What sixteen antibody mutants teach about one bacterial surface

A phenylalanine sits at the start of a helix, just past a proline and a short glycine-aspartate loop. This oily landmark, surrounded by charged neighbors, belongs to our target, a bacterial polymerase beta nucleotidyltransferase domain-containing protein.

Target sequence: MESLITKEKIQEIADKIAKAYKPKKIILFGSWAWGKPNKNSDADLFIIKDENKSQIEMMREVDRILCDRDIPVDILVYKPEQLEKRKTLGDPFILKIINSGKVLYEY

Starting antibody Fv: VH: QVQLQQPGAELVKPGASVKLSCKASGYTDDIFLINWVKQRPGQGLEWIGNIDTDVFRTHYNEKFKNKATLTVDTSSSTAYMQLSSLTSDDSAVYYCANVLDPKSYWGQGTLVTVSA VL: DIVMTQAAPSVPVTPGESVSISCRSSKSLDNYFGNILLYWFLQRPGQSPQLLIYRVSDRFSGVPDRFSGSGSGTAFTLRISRVEAEDVGVYYCLQRNADSDTFGAGTKLELK

Computed backbone of the complex, before any changes:
């Protein structure tokens, strides 16, 4: 039986990432931040980390940190410079996350 | 210069699937988001969905969520759209496009014809 | 979903005249950081769409200054001064947000 997703559980996940990975920022987005989540909704986390790795490699590292999680989580990891480029280019997805997401952790 | 290259035409049978390609060339570091757009003959533009080529995140127009599947092969700089369970309503020109401020790159479109 | 409405399916025009093309959204496109992702495209017969205006009023590179965009909230306008024969085609507005993009149905500009 799948665990019930709650905002408290999502914050626990963010705290675990913060301790193990030490990112600059963690932002909750998607239905849990600005919509109407249901029992099948993933917790969407946007992470800002300055690291010399590809985005896919950074996403895998965070996923590995969360290998024992009991709720579904989607992870996006951006470097600060990638974030700034997307903001400048007017990426509507990134703009909504930054403007309407809920900050769960900030260094 | 960024160019998005699409095959000119695809002839397919009803009930089958087709996988349309969109190959990016030039300075592809500026291509983060590939959109797909449908246009039936004599009709307007209809957004199908997009895919983020860095992290493979997709968004779909709800109308096409069970019709279209978007993927990317980063080793070949090629985005794909698979259309399933084809009917005559799927006969159209399909464009791939990158539209970010202030950038706009459009493929030439692929004419898909679904005929018995 | 946001619906984009272009009320006029076609507009006849004489070369040298000025014309305005309207686009309305079912919800306000304003956001609290002043970024309205509203675009105008021209599709000439047999061609792919080409960008004219982005962010309501910014002309894309190479677009003549006789094209201008304006609007806010739910109402947007593309103005073409001194229409030329090369301006013939279908004009589409597009809105973009985090979840989806939506085109208007298009407005065809025809020379009389």
């Amino acid at each position: 039986m799948e665990s019930l997703i709650t905002k408290e559980k999502i914050q626990e996940i963010a705290d675990k990432i913060a301790k193990a990975y030490k990112p600059k920022k963690i932002i909750l987005f998607g239905s849990w931040a600005w919509g109407k989540p249901n029992k099948n909704s993933d917790a969407d986390l946007f992470i800002i980390k300055d690291e010399n790795k590809s985005q896919i490699e950074m996403m895998r590292e965070v996923d590995r940190i969360l290998c024992d999680r009991d709720i579904p989580v989607d992870i996006l990891v951006y470097k600060p410079e990638q974030l700034e480029k997307r903001k400048t280019l007017g990426d509507p997805f990134i703009l909504k996350i930054i403007n309407s997401g809920k900050v769960l952790y900030e260094y | 210069q960024v160019q998005l290259q699409q095959p000119g035409a695809e002839l397919v049978k009803p009930g089958a699937s087709v996988k349309l390609s969109c190959k990016a060339s030039g300075y592809t570091d500026d291509i983060f988001l590939i959109n797909w757009v449908k246009q039936r003959p004599g009709q307007g533009l209809e957004w199908i969905g997009n895919i983020d080529t860095d992290v493979f995140r997709t968004h779909y127009n709800e109308k096409f969520k069970n019709k279209a599947t978007l993927t990317v092969d980063t080793s070949s700089s090629t985005a794909y759209m698979q259309l399933s369970s084809l009917t005559s309503d799927d006969s159209a020109v399909y464009y791939c496009a990158n539209v970010l401020d202030p950038k706009s790159y459009w493929g030439q479109g692929t004419l898909v014809t679904v005929s018995a | 979903d946001i619906v984009m409405t272009q009320a006029a399916p076609s507009v006849p025009v004489t070369p040298g005249e000025s014309v305005s093309i309207s686009c309305r959204s079912s919800k306000s496109l304003d956001n609290y950081f002043g970024n309205i992702l509203l675009y105008w495209f021209l599709q000439r017969p047999g061609q792919s769409p080409q960008l004219l205006i982005y962010r309501v009023s910014d002309r894309f590179s190479g677009v003549p200054d006789r094209f201008s965009g304006s609007g806010s909230g739910t109402a947007f306008t593309l103005r073409i001064s001194r229409v030329e024969a090369e301006d013939v085609g279908v004009y589409y507005c597009l809105q973009r947000n985090a979840d989806s993009d939506t085109f208007g149905a298009g407005t065809k500009l025809e020379l009389k």

All structures and binding effects here are model predictions, and none is an experimental finding. H: and L: mark the antibody's heavy and light chains, each numbered sequentially, and residues without a prefix are the target's. Each mutant is built from, and compared with, the best design so far, called the parent.

1. Q: Would you expect H:D30->A to help this binder engage the target? A: No, it is predicted to hinder engagement. In CDR-H1, H:D30 forms a salt bridge with K85, while alanine finds no stable partner. The hydrogen bond from H:D52 to Y78 also disappears. The acid appears useful opposite this lysine, and it stays.

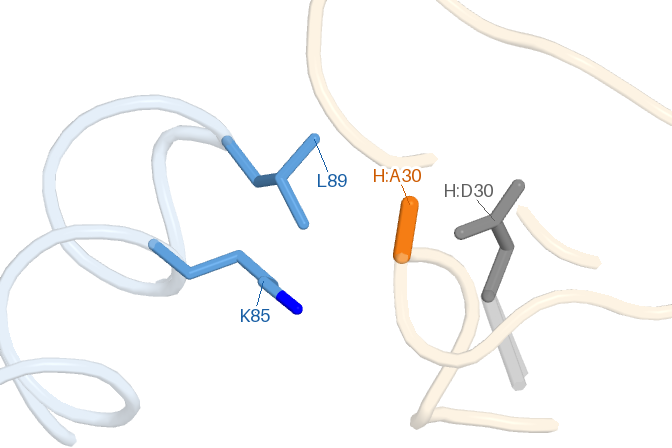
H:D30->A near K85 and L89, with the old side chain in gray, the new one in orange and target residues in blue. Dashes in these pictures mark polar contacts in a single prediction; only those that persist from model to model count as bonds in the text.

2. Q: What is the expected binding outcome of L:R96->N? A: Probably greatly diminished binding. This CDR-L3 arginine rests against P92, and the mutant cannot be placed on the target with confidence. Asparagine may be too short and polar to replace the arginine's hydrocarbon stem, though without a reliable pose that is a guess. The parent stands.

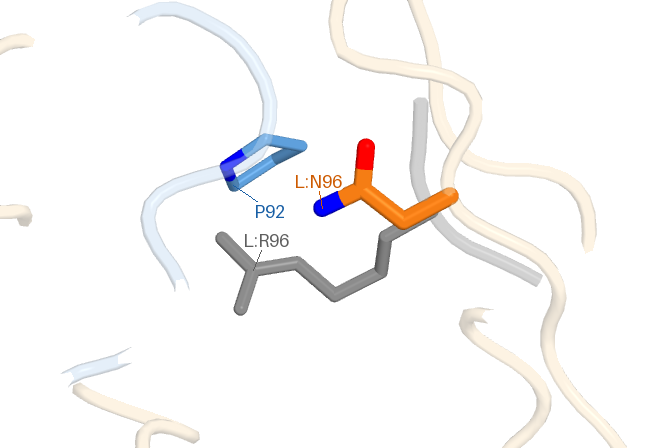
L:R96->N beside P92, with the mutant overlaid on the parent's pose.

3. Q: Does H:L100->A improve binding to the target? A: No, the model makes binding much worse. H:L100 in CDR-H3 meets L89, one leucine against another. Trimming it to a methyl group leaves no trustworthy pose, suggesting that this hydrophobic bulk helps seat the antibody. The leucine stays.

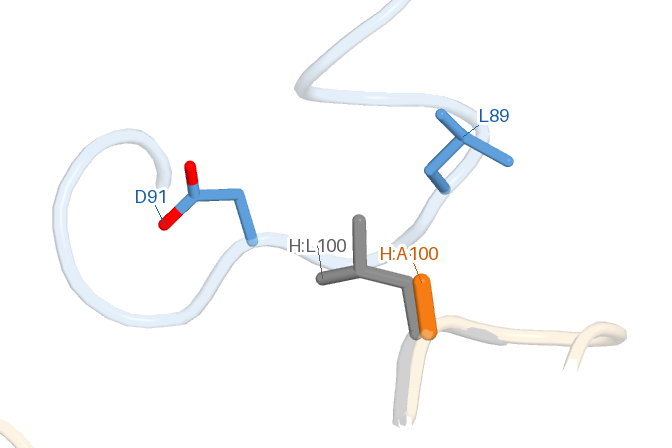
H:L100->A near L89 and D91, superimposed on the parent's pose.

4. Q: What is the net effect on binding when the parent receives H:D52->Y? A: A predicted net gain. The CDR-H2 aspartate bonds with Y78 and R86, but sits close to the like charge of D91. Tyrosine instead hydrogen-bonds to D91 and lays its ring against D91 and F93, plausibly turning repulsion into a good fit. Nearby contacts shift: L:Y32 gains L95 and K96, and H:F32 trades K85 for D91, while H:H59 leaves F93 and H:L100 leaves L89. This mutant becomes the parent.

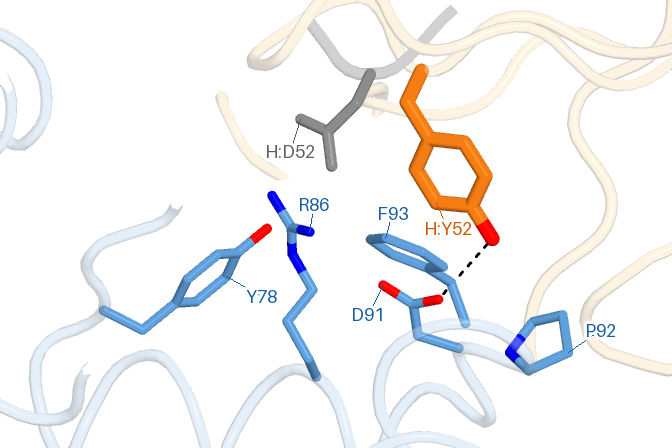
H:D52->Y among Y78, R86, D91, P92 and F93.

5. Q: Would you expect H:D101->N to help engagement? A: Yes, it should help, according to the model. Both versions of this CDR-H3 residue touch L89 and share a backbone-to-backbone hydrogen bond with it. The difference lies around them: H:L100 and H:K103 regain L89, and L:N35 reaches L95. Removing a charge may let the loop settle against this greasy spot. The mutation carries forward.

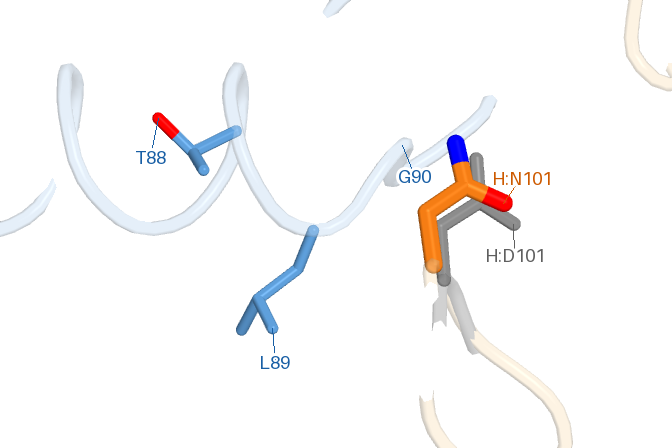
H:D101->N alongside T88, L89 and G90.

6. Q: What binding outcome is expected from L:N97->S? A: Probably unchanged binding. Either small polar residue at this CDR-L3 position only grazes P92. Elsewhere, L:D30 gains a salt bridge to K96 and L:L37 meets L95, while H:K103 loses L89 and L:N35 loses L95. These exchanges seem to cancel, and the parent is retained.

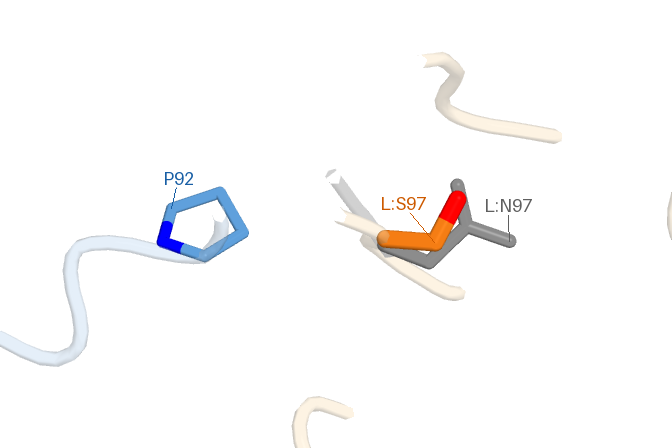
L:N97->S next to P92.

7. Q: Does L:Y32->I improve binding? A: No, it is predicted to make binding worse. The CDR-L1 tyrosine spreads across L95, K96 and N99 on one helix, whereas isoleucine just brushes N99. L:L37 picks up L95, but apparently cannot make up for the broad ring. Tyrosine stays.

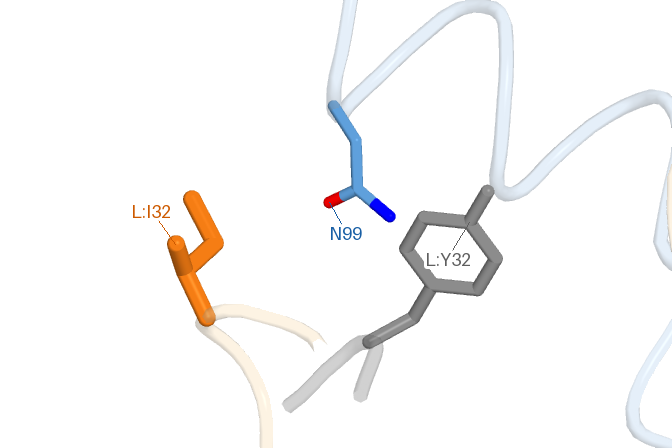
L:Y32->I near N99, with the parent overlaid on the mutant's pose.

8. Q: What is the net effect of H:Y52->D/H:N101->D/L:R96->E/L:N97->S? A: A large predicted loss, with no dependable pose. The mutant undoes both earlier gains, returning acids beside D91 and L89, and adds another acid where L:R96 touches P92. Extra negative charge near D91 is a plausible problem, but the blame cannot be divided. The serine was neutral alone. None of these mutations is kept.

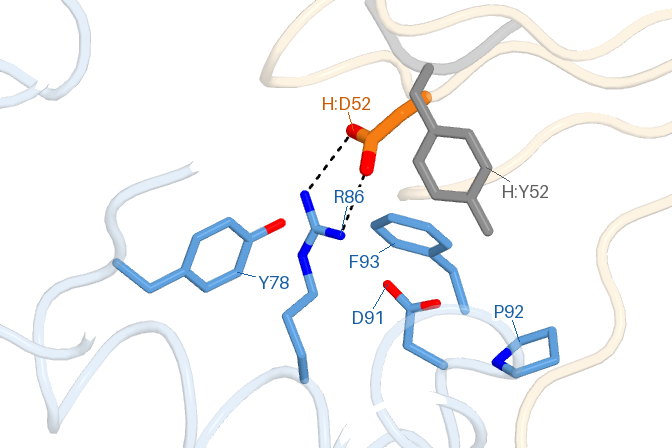
The H:Y52->D mutation of this mutant, with Y78, R86, D91, P92 and F93.

9. Q: Would you expect H:K103->I to help the binder engage? A: Yes, the prediction is that it helps. The CDR-H3 lysine lies against L89, yet isoleucine makes only glancing contact there, so the contacts do not explain the gain. Shedding a charge near the leucine, or steadying the loop, might contribute. This is the new parent.

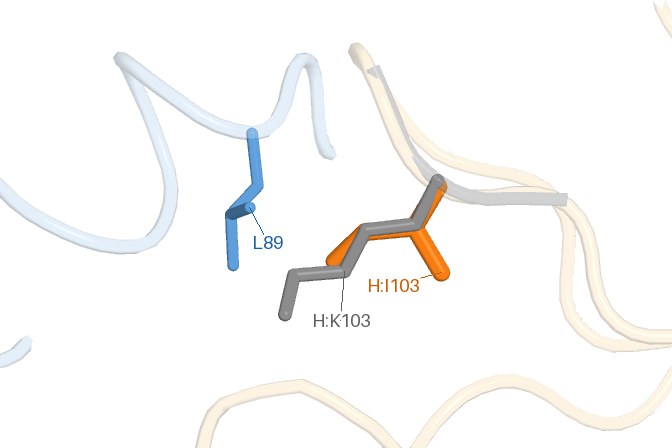
H:K103->I beside L89.

10. Q: What is the expected outcome of H:V55->W/H:N101->E/L:A98->L? A: Probably much weaker binding. In CDR-H2, tryptophan keeps valine's contact with L76 but swaps Y78 for F93. The glutamate preserves the backbone bond to L89 and adds G90, while restoring a negative charge. In CDR-L3, leucine reaches W34 and F93 as well as K96, and L:D99 loses its salt bridge to K96. Crowding or charge could be responsible, but no single mutation is isolated. The parent stands.

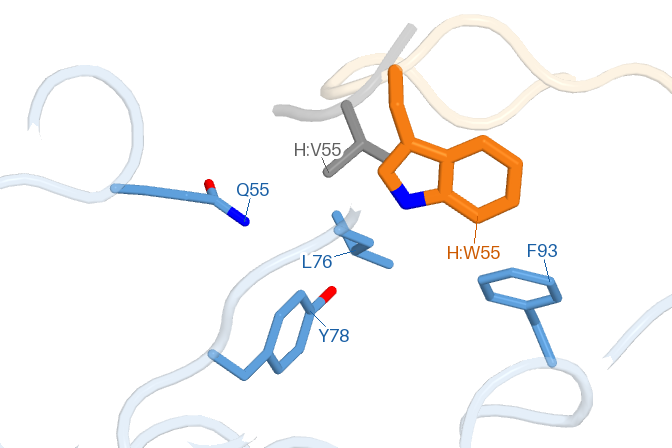
The H:V55->W mutation of this mutant, with Q55, L76, Y78 and F93.

11. Q: Does H:D54->I improve binding? A: No, predicted binding becomes far worse. This CDR-H2 aspartate forms a salt bridge with R86, while isoleucine only skims Q55 and I56. H:F32 also loses R86 and L89, and the bridge between L:D99 and K96 breaks. Leaving R86 without an acidic partner is the likely cost, so the aspartate stays.

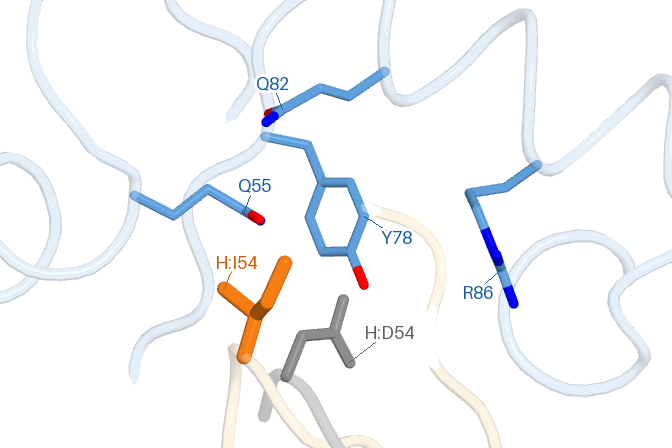
H:D54->I near Q55, Y78, Q82 and R86.

12. Q: What is the net effect on binding of H:D54->R? A: A large net loss is predicted. Arginine also gives up the R86 salt bridge and hardly reaches Q55 and I56, although H:I103 gains contact with L89. Two very different replacements now fare badly, which points to the missing acid. The parent is unchanged.

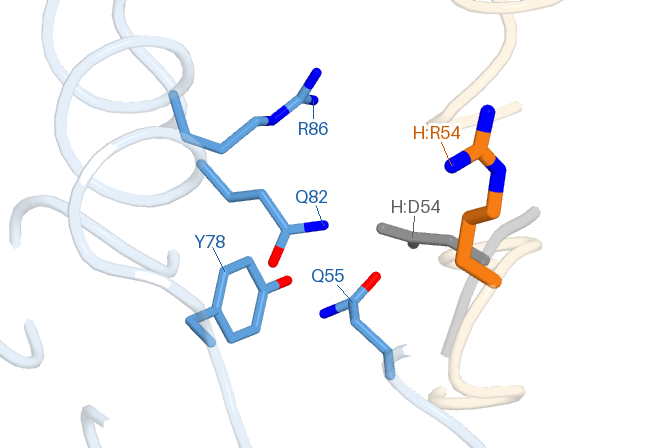
H:D54->R near Q55, Y78, Q82 and R86.

13. Q: Would you expect H:F32->E/H:D54->R/L:D30->E/L:N97->S to help engagement? A: Yes, in the model it should help. In CDR-H1, H:F32 lies against R86, L89 and D91; glutamate instead forms a salt bridge with R86 and a hydrogen bond with Y78. H:R54 still has little contact, but H:V55 gains Q55 and M59, and H:F56 gains I56. In CDR-L1, L:E30 bridges to K96 where the shorter aspartate had no steady partner, and L:S97 still grazes P92. The salt bridges from H:R57 to D74 and from L:D99 to K96 are lost. H:E32 plausibly takes over the job of pairing with R86, making H:R54 tolerable, though it is never tested alone. All four mutations carry forward.

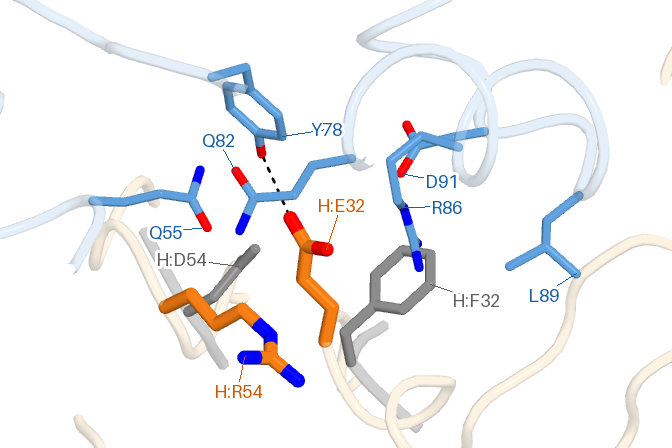
H:F32->E/H:D54->R with Q55, Y78, Q82, R86, L89 and D91.

14. Q: What is the expected binding outcome of L:N31->E? A: Probably little change. This CDR-L1 asparagine has no lasting target contact, and glutamate only just reaches N99, while L:F33 loses its contact there. The position seems peripheral, and the parent keeps its asparagine.

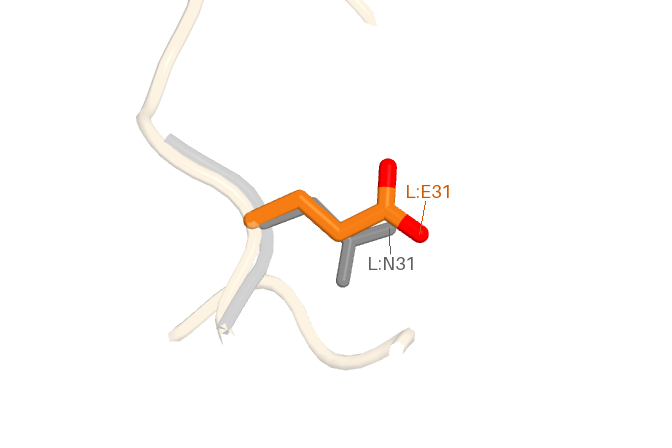
L:N31->E, with no target residue close enough to be drawn.

15. Q: Does H:P102->G/L:L37->I/L:R96->M improve binding? A: Yes, predicted binding improves. Neither proline nor glycine at the CDR-H3 position holds a target contact. In CDR-L1, isoleucine meets P92 as leucine does, while L:M96 touches P92 more lightly than arginine. H:R57 recovers its D74 salt bridge and H:R54 settles against Q55. H:N101 exchanges its packing and backbone bond with L89 for a different hydrogen bond to that residue's backbone, and L:F33 loses I98. Glycine may let the loop adjust, and methionine retains a long stem that asparagine lacks, but the credit belongs to the set. All three are kept.

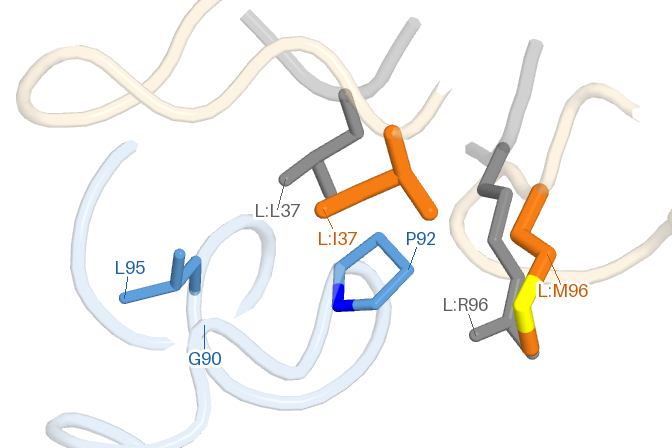
L:L37->I/L:R96->M near G90, P92 and L95.

16. Q: What is the net effect of giving the parent H:L100->V? A: A large predicted loss in binding. The leucine now covers L89, G90 and D91, and with valine the model finds no convincing pose. Since alanine also fares badly, this spot seems to require leucine's reach as well as its oiliness. The mutation is dropped.

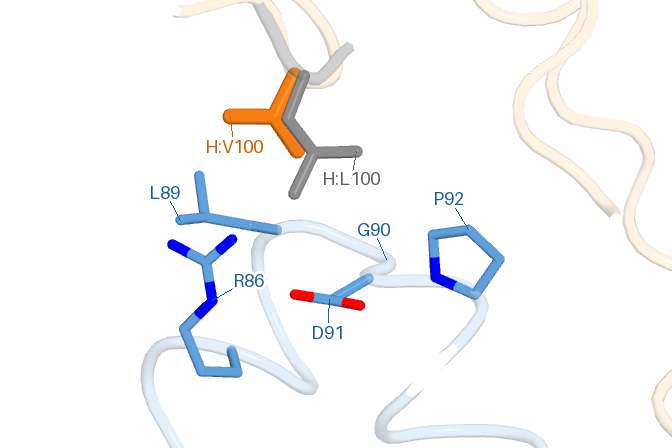
H:L100->V overlaid on the parent's pose, with R86, L89, G90, D91 and P92.

The best design overall is mutant 15, predicted to bind far better than the starting antibody, with a confidently modelled interface. It carries H:F32->E/H:D52->Y/H:D54->R/H:D101->N/H:P102->G/H:K103->I and L:D30->E/L:L37->I/L:R96->M/L:N97->S.

Final sequence: VH: QVQLQQPGAELVKPGASVKLSCKASGYTDDIELINWVKQRPGQGLEWIGNIYTRVFRTHYNEKFKNKATLTVDTSSSTAYMQLSSLTSDDSAVYYCANVLNGISYWGQGTLVTVSA VL: DIVMTQAAPSVPVTPGESVSISCRSSKSLENYFGNIILYWFLQRPGQSPQLLIYRVSDRFSGVPDRFSGSGSGTAFTLRISRVEAEDVGVYYCLQMSADSDTFGAGTKLELK

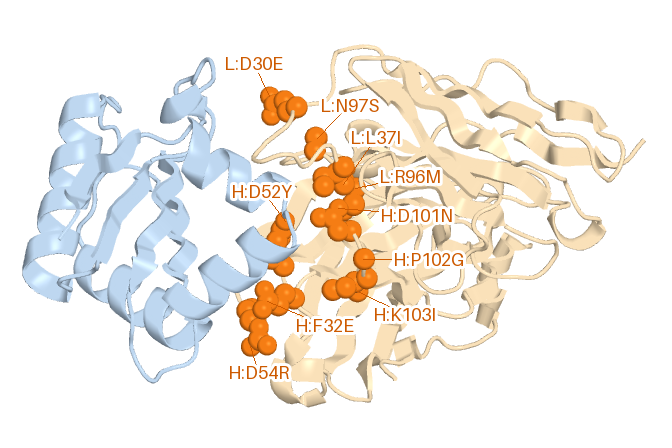
The final complex, with the target in pale blue, the binder in pale orange and the side chains that differ from the start as orange spheres.

So what does this target want? Along the stretch from L89 to F93, the predictions favor uncharged, well-fitting side chains: leucine at H:100, tyrosine at H:52 against D91 and F93, asparagine at H:101 and isoleucine at H:103. Beside P92, they accept a long arginine or, with accompanying mutations, methionine at L:96. An aromatic ring at L:32 suits the helix bearing L95, K96 and N99.

The predictions also favor charges with partners: an acid at H:30 for K85, and one for R86, supplied from H:54 or H:32. The final model adds H:R57 paired with D44 and D74, and H:V55 and H:F56 against the patch formed by I56, M59, L76 and Y78, though none of these is tested alone.

The changes to avoid, by these predictions, are shortening H:L100, putting asparagine at L:96, placing acids beside D91 or at H:101, and leaving R86 unpaired. Adding bulk at H:55 and L:98 also deserves caution, although it is only tried in combination.